Client: How does a binder grip a site where small nonpolar side chains and exposed backbone lie among charges of both signs? My target is a DUF6036 domain-containing protein from Pseudomonadota.

The target sequence is: MKLVELCMKLNEHKVSYAIVGGHAVALHGAIRGTVDFDFIIKWTKANLLRAERALNDLGLVPRQPITAEDLFSYKDEYERNKNLKAWNFVNLKNPLEQVDLVIIWDLAGMKAETIKIQGISIRILSIDDLIRTKEGTGRQQDIEDVKALTRISHQNLLKNG

My starting minibinder, of 80 residues, is: NSFIKAIAEIISVVSFVKRLYLRLRKERKRLGKEKEYSEEELFDRLEAVALNYMSESLNDKEMAIARKMFAALKKYLLGQ

The two are predicted to dock like this:
């Protein structure tokens, strides 16, 4: 399963999304390897339903028995009481292939950028907001990502200034 | 009661799989994707994901009950 294939399906279903995590770091220009597919989405019932359907079309199903409607109605309970950080989907044909919809961030309060890869428009979280998702986590990879993204962000400001 | 809570979880998960299976079966037919794998294979793959999920919290006896409930559901849905 390829990142571009995921994004094409999300676009087809008109999902409001942005790529986050390691792929977003790499797409901003850092040297970064990852196999994880991480997205954030706009937190509306309609958008959660569209995302669920798009992933289902690719043969991805929720690992937890949680529907889009359940998650929209009970987000705070799932996040606080069940320690749920992401709505995880697994590929029915290859369960090692997984996609996370990170639920602790809402795209509605954030900025995404559109880039083109192989003629396909895909959305990535802005560099500033991506840094925000990684600050204060304490994970070594996130610390390294913040350093790289900060350097790139500064270089971009100099080019535009 | 721990056993009663486990049975309630099994019923809830089996019901979730039933609804998901029926929706995906209908969508695969509408989209012309029936050739990728059979309706039986679709059910079996969804069951496997659900059983893997439940195995994290259920003991062997409870898992045996879950498998029997999925077998009954499969027979009902596929006419077996």

Consultant: It has to cover the nonpolar surface while leaving polar groups with either water or a partner. All structures and outcomes here are inferred from computer predictions, not measured. Each design modifies the parent, meaning the best binder so far.

Client: Binder Val49, in helix 2, rests against target Arg63 and Val90. What would you anticipate for binding with Val49Tyr?

Consultant: A predicted decline, so valine stays. The design has no reliable placement on the target, leaving its contacts unknown. The phenol ring may be too large for the space valine fills.

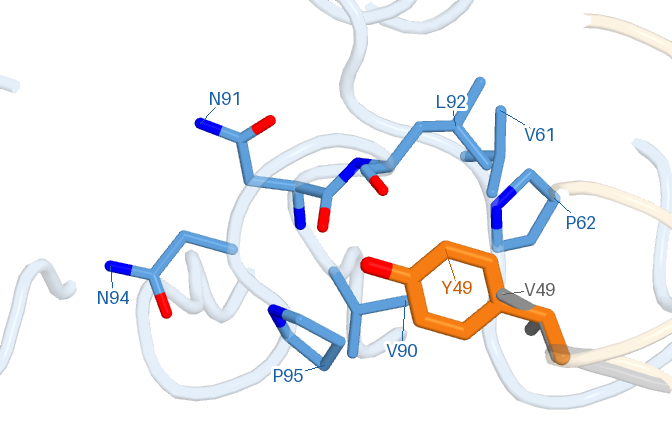
Val49Tyr is overlaid on the parent's pose near target Val61, Val90 and Leu92, with the old side chain gray, the new one orange and target residues blue. Dashes in these pictures mark polar contacts in a single prediction; the text counts only contacts that most of the models share.

Client: Binder Leu24, in helix 1, touches target Asn56. Leu24Tyr: keep or toss?

Consultant: Toss; predicted binding worsens. No dependable bound arrangement emerges. Perhaps a long, rigid ring cannot settle against Asn56 as leucine does.

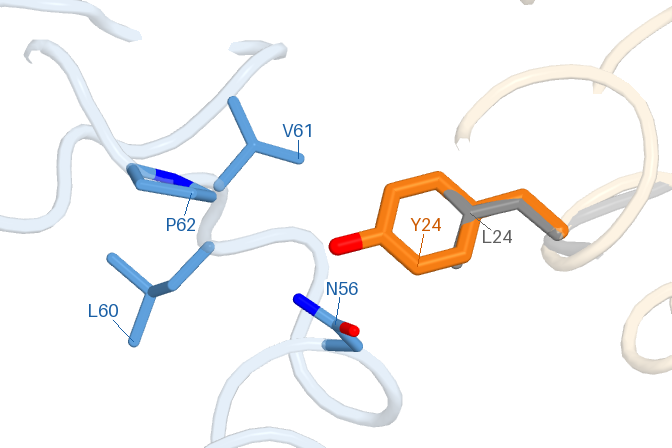
Leu24Tyr is overlaid on the parent's pose beside target Asn56, Leu60 and Val61.

Client: Asn1, at the binder's tip, has no lasting contact with the target. Does Asn1Gly strengthen or weaken the complex?

Consultant: Neither, as modelled, so the parent stands. Glycine also stays free of the target, and a loose chain end probably has little use for a side chain.

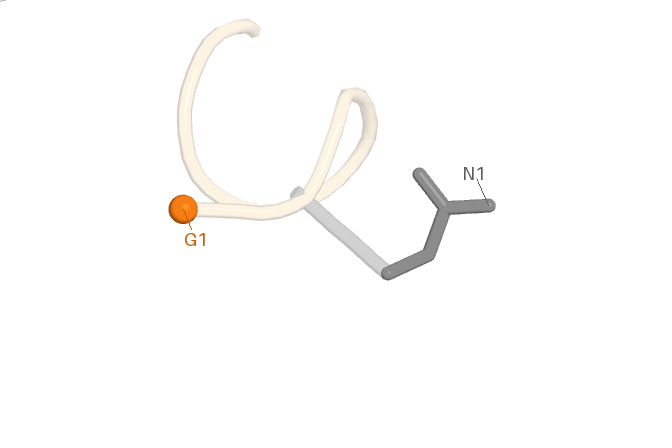
Asn1Gly is shown with the parent overlaid on the new pose and no target residue nearby.

Client: Binder Leu20, in helix 1, sits against target Val61. In short, what is the expected effect of Leu20Phe?

Consultant: It is expected to diminish binding, and leucine stays. The binder's position becomes uncertain. Both side chains are hydrophobic, which points to size or shape as the difficulty.

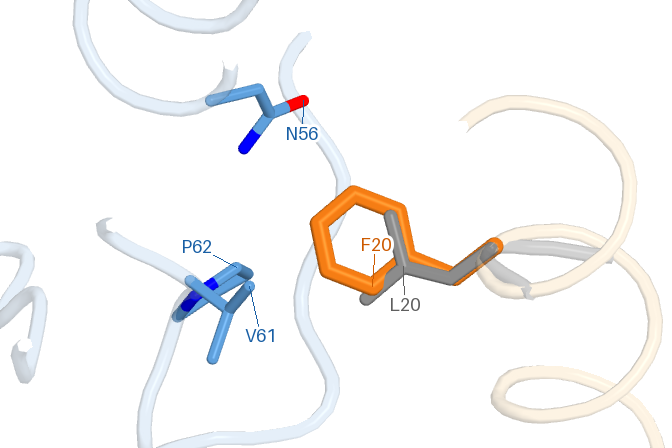
Leu20Phe is overlaid on the parent's pose near target Asn56, Val61 and Pro62.

Client: Besides that Leu20 contact, binder Arg23 hydrogen-bonds to target Asn56 and leans on the like-charged target Arg53. Binder Arg45, in helix 2, lies against target Leu92 and hydrogen-bonds to its backbone. Would Leu20Trp/Arg23Ala/Arg45Tyr make binding worse or better?

Consultant: Worse, by prediction, so none is kept. There is no trustworthy complex to inspect. Crowding by tryptophan or loss of either arginine's hydrogen bond could contribute, but the effects cannot be separated.

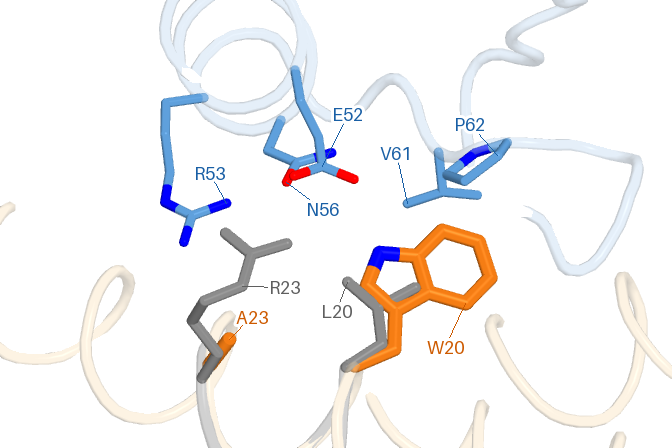
Leu20Trp and Arg23Ala are overlaid on the parent's pose near target Arg53, Asn56 and Val61.

Client: Binder Tyr76, in helix 3, makes no regular target contact. Assess whether Tyr76Glu damages binding.

Consultant: It doesn't; predicted binding is stable, and the parent is unchanged. Glutamate doesn't engage the target either, which probably explains why such different chemistry is tolerated.

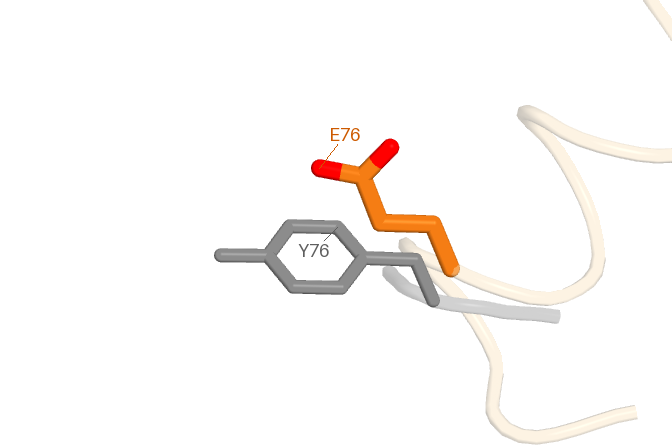
Tyr76Glu is shown with no target residue close enough to draw.

Client: Binder Phe16, in helix 1, covers target Pro62, Pro65, Ile66 and Thr67. What would you anticipate from Phe16Trp?

Consultant: A decline in computed binding, so phenylalanine stays. The design finds no convincing fit. A single ring may match this stretch of target in a way the wider indole cannot.

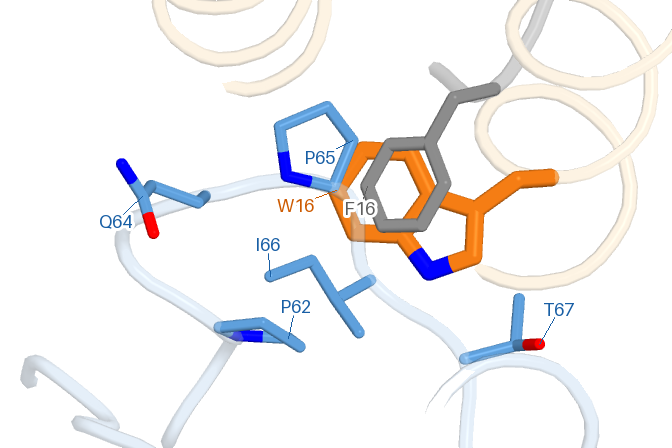
Phe16Trp is shown beside target Pro62, Pro65, Ile66 and Thr67.

Client: Back to binder Leu24 and its contact with target Asn56. Leu24Gln: keep or toss?

Consultant: Toss; binding is predicted to worsen. An amide might seem a natural partner for asparagine, but no well-defined complex results. Since tyrosine also loses, this position seems to prefer a compact nonpolar side chain, perhaps partly to support the binder's own fold.

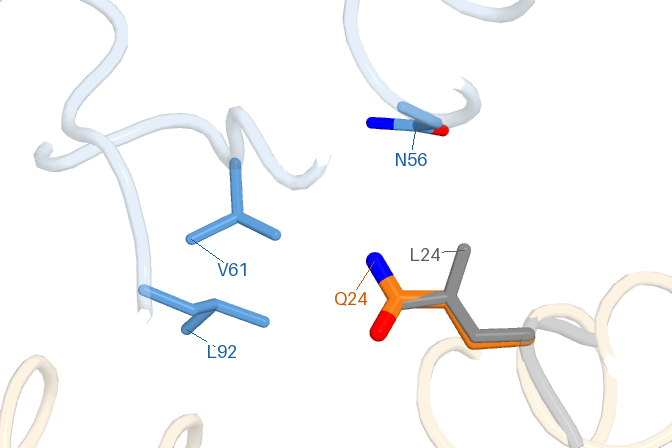
Leu24Gln is overlaid on the parent's pose near target Asn56, Val61 and Leu92.

Client: Binder Ala8, in helix 1, has no consistent target partner. Does Ala8Arg strengthen or weaken the complex?

Consultant: It strengthens it greatly in the prediction, and this design becomes the parent. Arginine has no consistent partner either, so the contacts don't explain the gain.

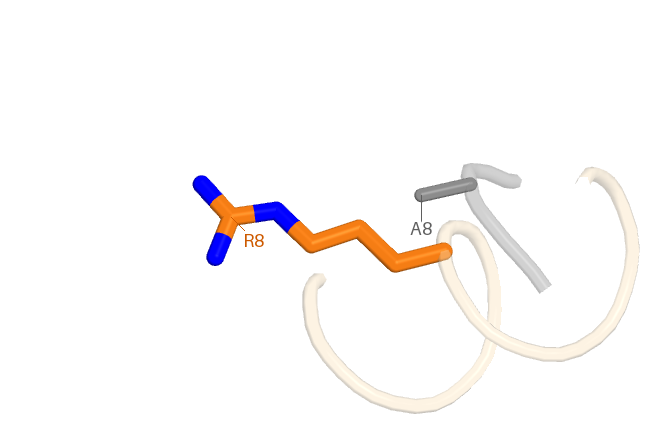
Ala8Arg is shown with no target residue in the vicinity.

Client: Binder Lys18, Ala50 and Tyr76, in helices 1, 2 and 3 respectively, all lack persistent target contacts. Briefly, what is the expected effect of Lys18Arg/Ala50Tyr/Tyr76Glu?

Consultant: It is expected to enhance binding by a wide margin, and all three pass into the parent. Binder Tyr50 lies against target Pro62 and Pro65 and hydrogen-bonds to the Pro62 backbone, while binder Arg18 and Glu76 remain unengaged. Binder Val13 leaves target Pro65, and binder Asn52 loses its hydrogen bond to target Arg63.

Aromatic faces suit proline rings, and a hydroxyl can satisfy exposed backbone, so the tyrosine is a plausible contributor. Still, although Tyr76Glu alone is neutral in the starting binder, this design doesn't isolate the cause.

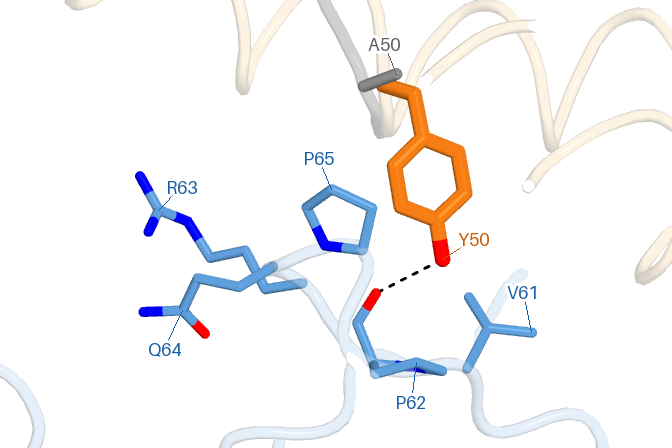
Ala50Tyr is shown along target Val61, Pro62, Arg63, Gln64 and Pro65.

Client: In this parent, binder Leu31 in helix 1 touches target Asp57. Would Leu31Asn make binding worse or better?

Consultant: Neither, according to the prediction, so leucine remains. Asparagine only grazes Asp57, suggesting that this contact contributes little.

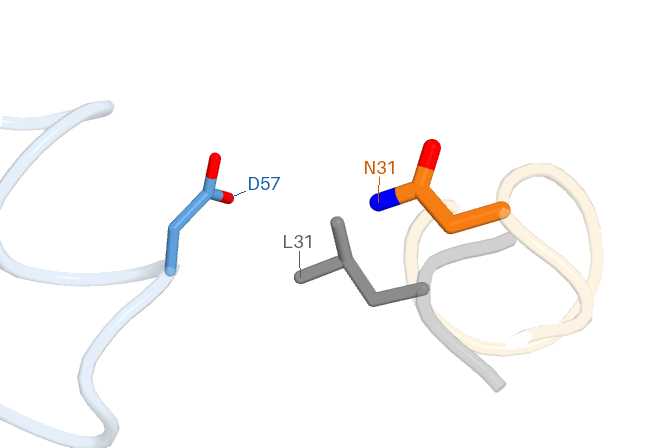
Leu31Asn is shown next to target Asp57.

Client: Binder Arg23 still lies against target Arg53 and hydrogen-bonds to target Asn56. Assess whether Arg23Lys damages binding.

Consultant: It doesn't; modelled binding holds steady, and the parent keeps arginine. Lysine preserves the hydrogen bond and exchanges the like-charge contact for a salt bridge with target Glu52. That looks tidier, but salt bridges near water often bring little net benefit, which may apply here.

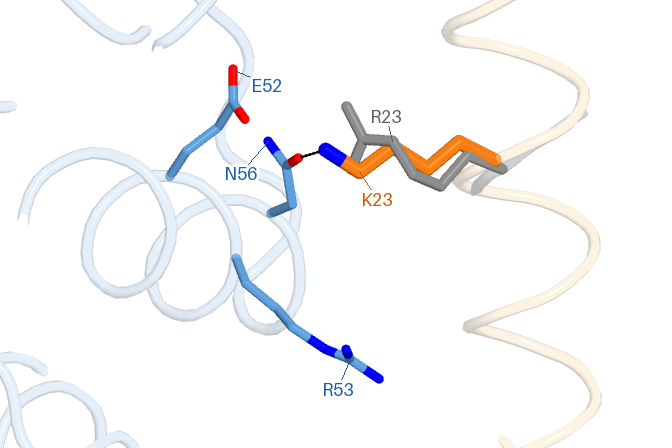
Arg23Lys is shown with target Glu52, Arg53 and Asn56.

Client: Tyr37, in a binder loop, rests on target Lys93. What would you anticipate from Tyr37Asp?

Consultant: Essentially no change in predicted binding, so it isn't adopted. Despite its opposite charge, aspartate hardly reaches Lys93, while binder Arg45 gains contact with that lysine. The ring's contribution may be small or compensated.

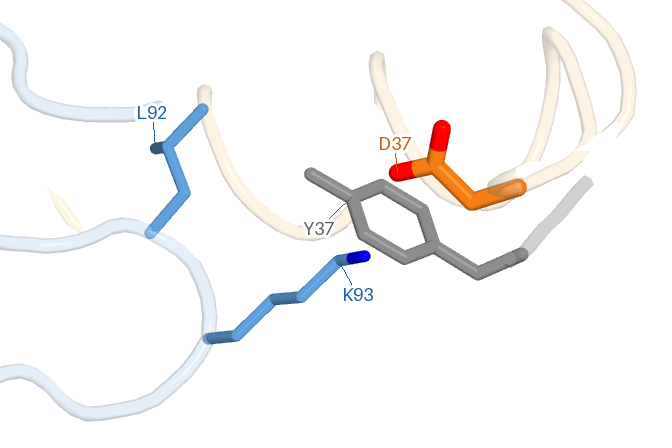
Tyr37Asp is shown near target Leu92 and Lys93.

Client: Binder Arg23 meets target Arg53 and Asn56. Binder Arg30, in helix 1, just brushes target Asp57, as binder Leu42, in helix 2, does target Leu92. Arg23Leu/Arg30Tyr/Leu42Tyr: keep or toss?

Consultant: Toss; computed binding worsens. Binder Tyr42 settles against target Leu92, but binder Leu23 and Tyr30 have no lasting hold. Losing a hydrogen bond and positive charge near target carboxylates may outweigh the added packing, though no single substitution can be blamed.

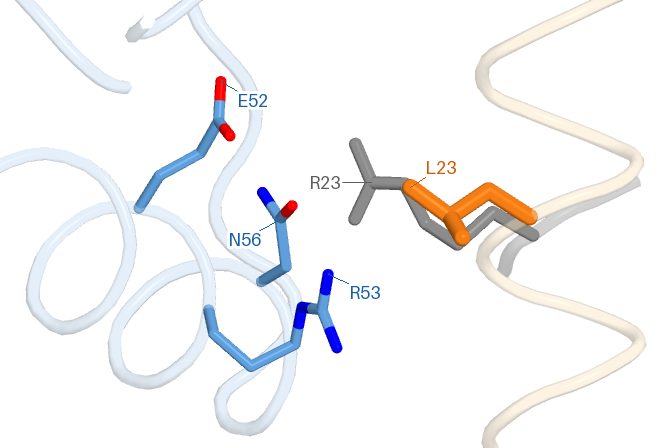
Arg23Leu is shown beside target Glu52, Arg53 and Asn56.

Client: Binder Arg23 has those same partners, binder Arg45 holds target Leu92 and its backbone, and binder Glu56, in helix 2, forms a salt bridge with target Arg63. Does Arg23Glu/Arg45Asn/Glu56Tyr strengthen or weaken the complex?

Consultant: It is predicted to weaken it, so the parent stands. Binder Glu23 pairs with target Arg53, but binder Asn45 touches Leu92 without the backbone hydrogen bond, and binder Tyr56 finds no partner. The bridge from binder Glu36 to target Lys93 also disappears. The new charge pair probably cannot repay those combined losses.

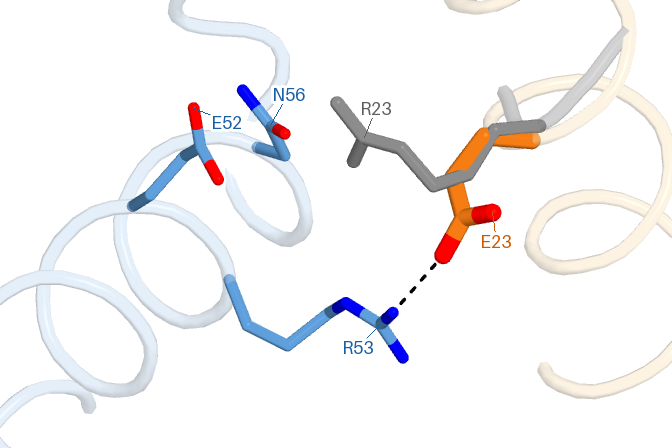
Arg23Glu is shown among target Glu52, Arg53 and Asn56.

Client: Binder Glu27, in helix 1, sits near target Asp57, which is also negative. What is the expected effect of Glu27Ile?

Consultant: It is expected to enhance binding, and it joins the parent. Isoleucine nestles against target Asn56 and Asp57, while binder Arg23 leaves target Arg53 for a salt bridge with target Glu52. The likely benefit is replacing repulsion with packing. The arginine's switch may matter less, since Arg23Lys makes a similar one without a gain.

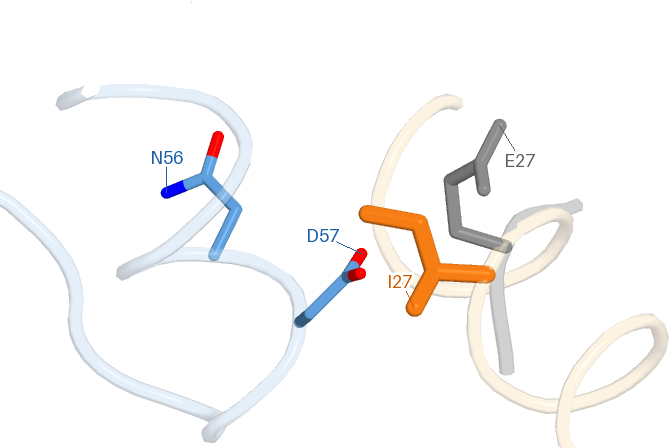
Glu27Ile is shown with target Asn56 and Asp57.

Client: Binder Tyr50 contacts target Pro62 and Pro65 and hydrogen-bonds to the Pro62 backbone. Would Tyr50Leu make binding worse or better?

Consultant: Worse, as modelled, so tyrosine stays. Leucine keeps the Pro65 contact but loses both the packing and the hydrogen bond at Pro62. Elsewhere, binder Leu24 gains target Val61, and binder Leu46 loses target Leu92. This single substitution suggests that hydrophobicity alone is not enough here, though it cannot separate the ring's value from the hydroxyl's.

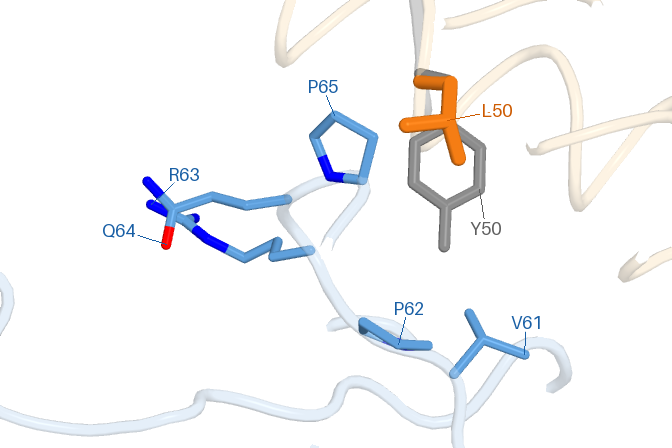
Tyr50Leu is shown along target Pro62, Arg63, Gln64 and Pro65.

Client: Which design is best overall?

Consultant: The one carrying Ala8Arg/Lys18Arg/Glu27Ile/Ala50Tyr/Tyr76Glu. It is predicted to bind far better than the start, with a confidently modelled interface.

Its sequence is: NSFIKAIREIISVVSFVRRLYLRLRKIRKRLGKEKEYSEEELFDRLEAVYLNYMSESLNDKEMAIARKMFAALKKELLGQ

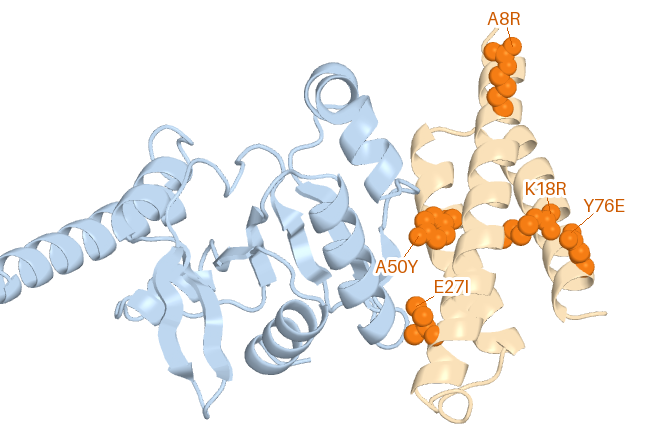
The whole complex is shown with the target pale blue, the binder pale orange and the side chains that differ from the start as orange spheres.

Client: What does this target want from a binder?

Consultant: The predictions favor aromatic rings along the target's Pro62 to Thr67 stretch, supplied by binder Phe16, Tyr50 and Tyr53, with Tyr50 also bonding to backbone. Beside them, aliphatic binder residues Leu20, Leu46 and Val49 cover target Val61, Val90 and Leu92. Even the polar target Asn56 and Asp57 appear well served by nonpolar neighbors, binder Leu24 and Ile27.

Around that packing, the favored design pairs binder Arg23 with target Glu52 and Asn56, binder Arg30 with target Asp57, binder Glu36 with target Lys93, binder Glu56 with target Arg63, and binder Arg45 with the target's Leu92 backbone. Their individual worth is unresolved, and lysine appears acceptable at binder position 23. Binder Arg8 is strongly favored for reasons the contacts don't reveal, while positions 1, 31, 37 and 76 tolerate the substitutions tried.

The predictions argue against bulkier aromatics at binder positions 16, 20, 24 and 49, glutamine at 24, leucine at 50, a negative charge facing target Asp57, and giving up several polar partnerships at once.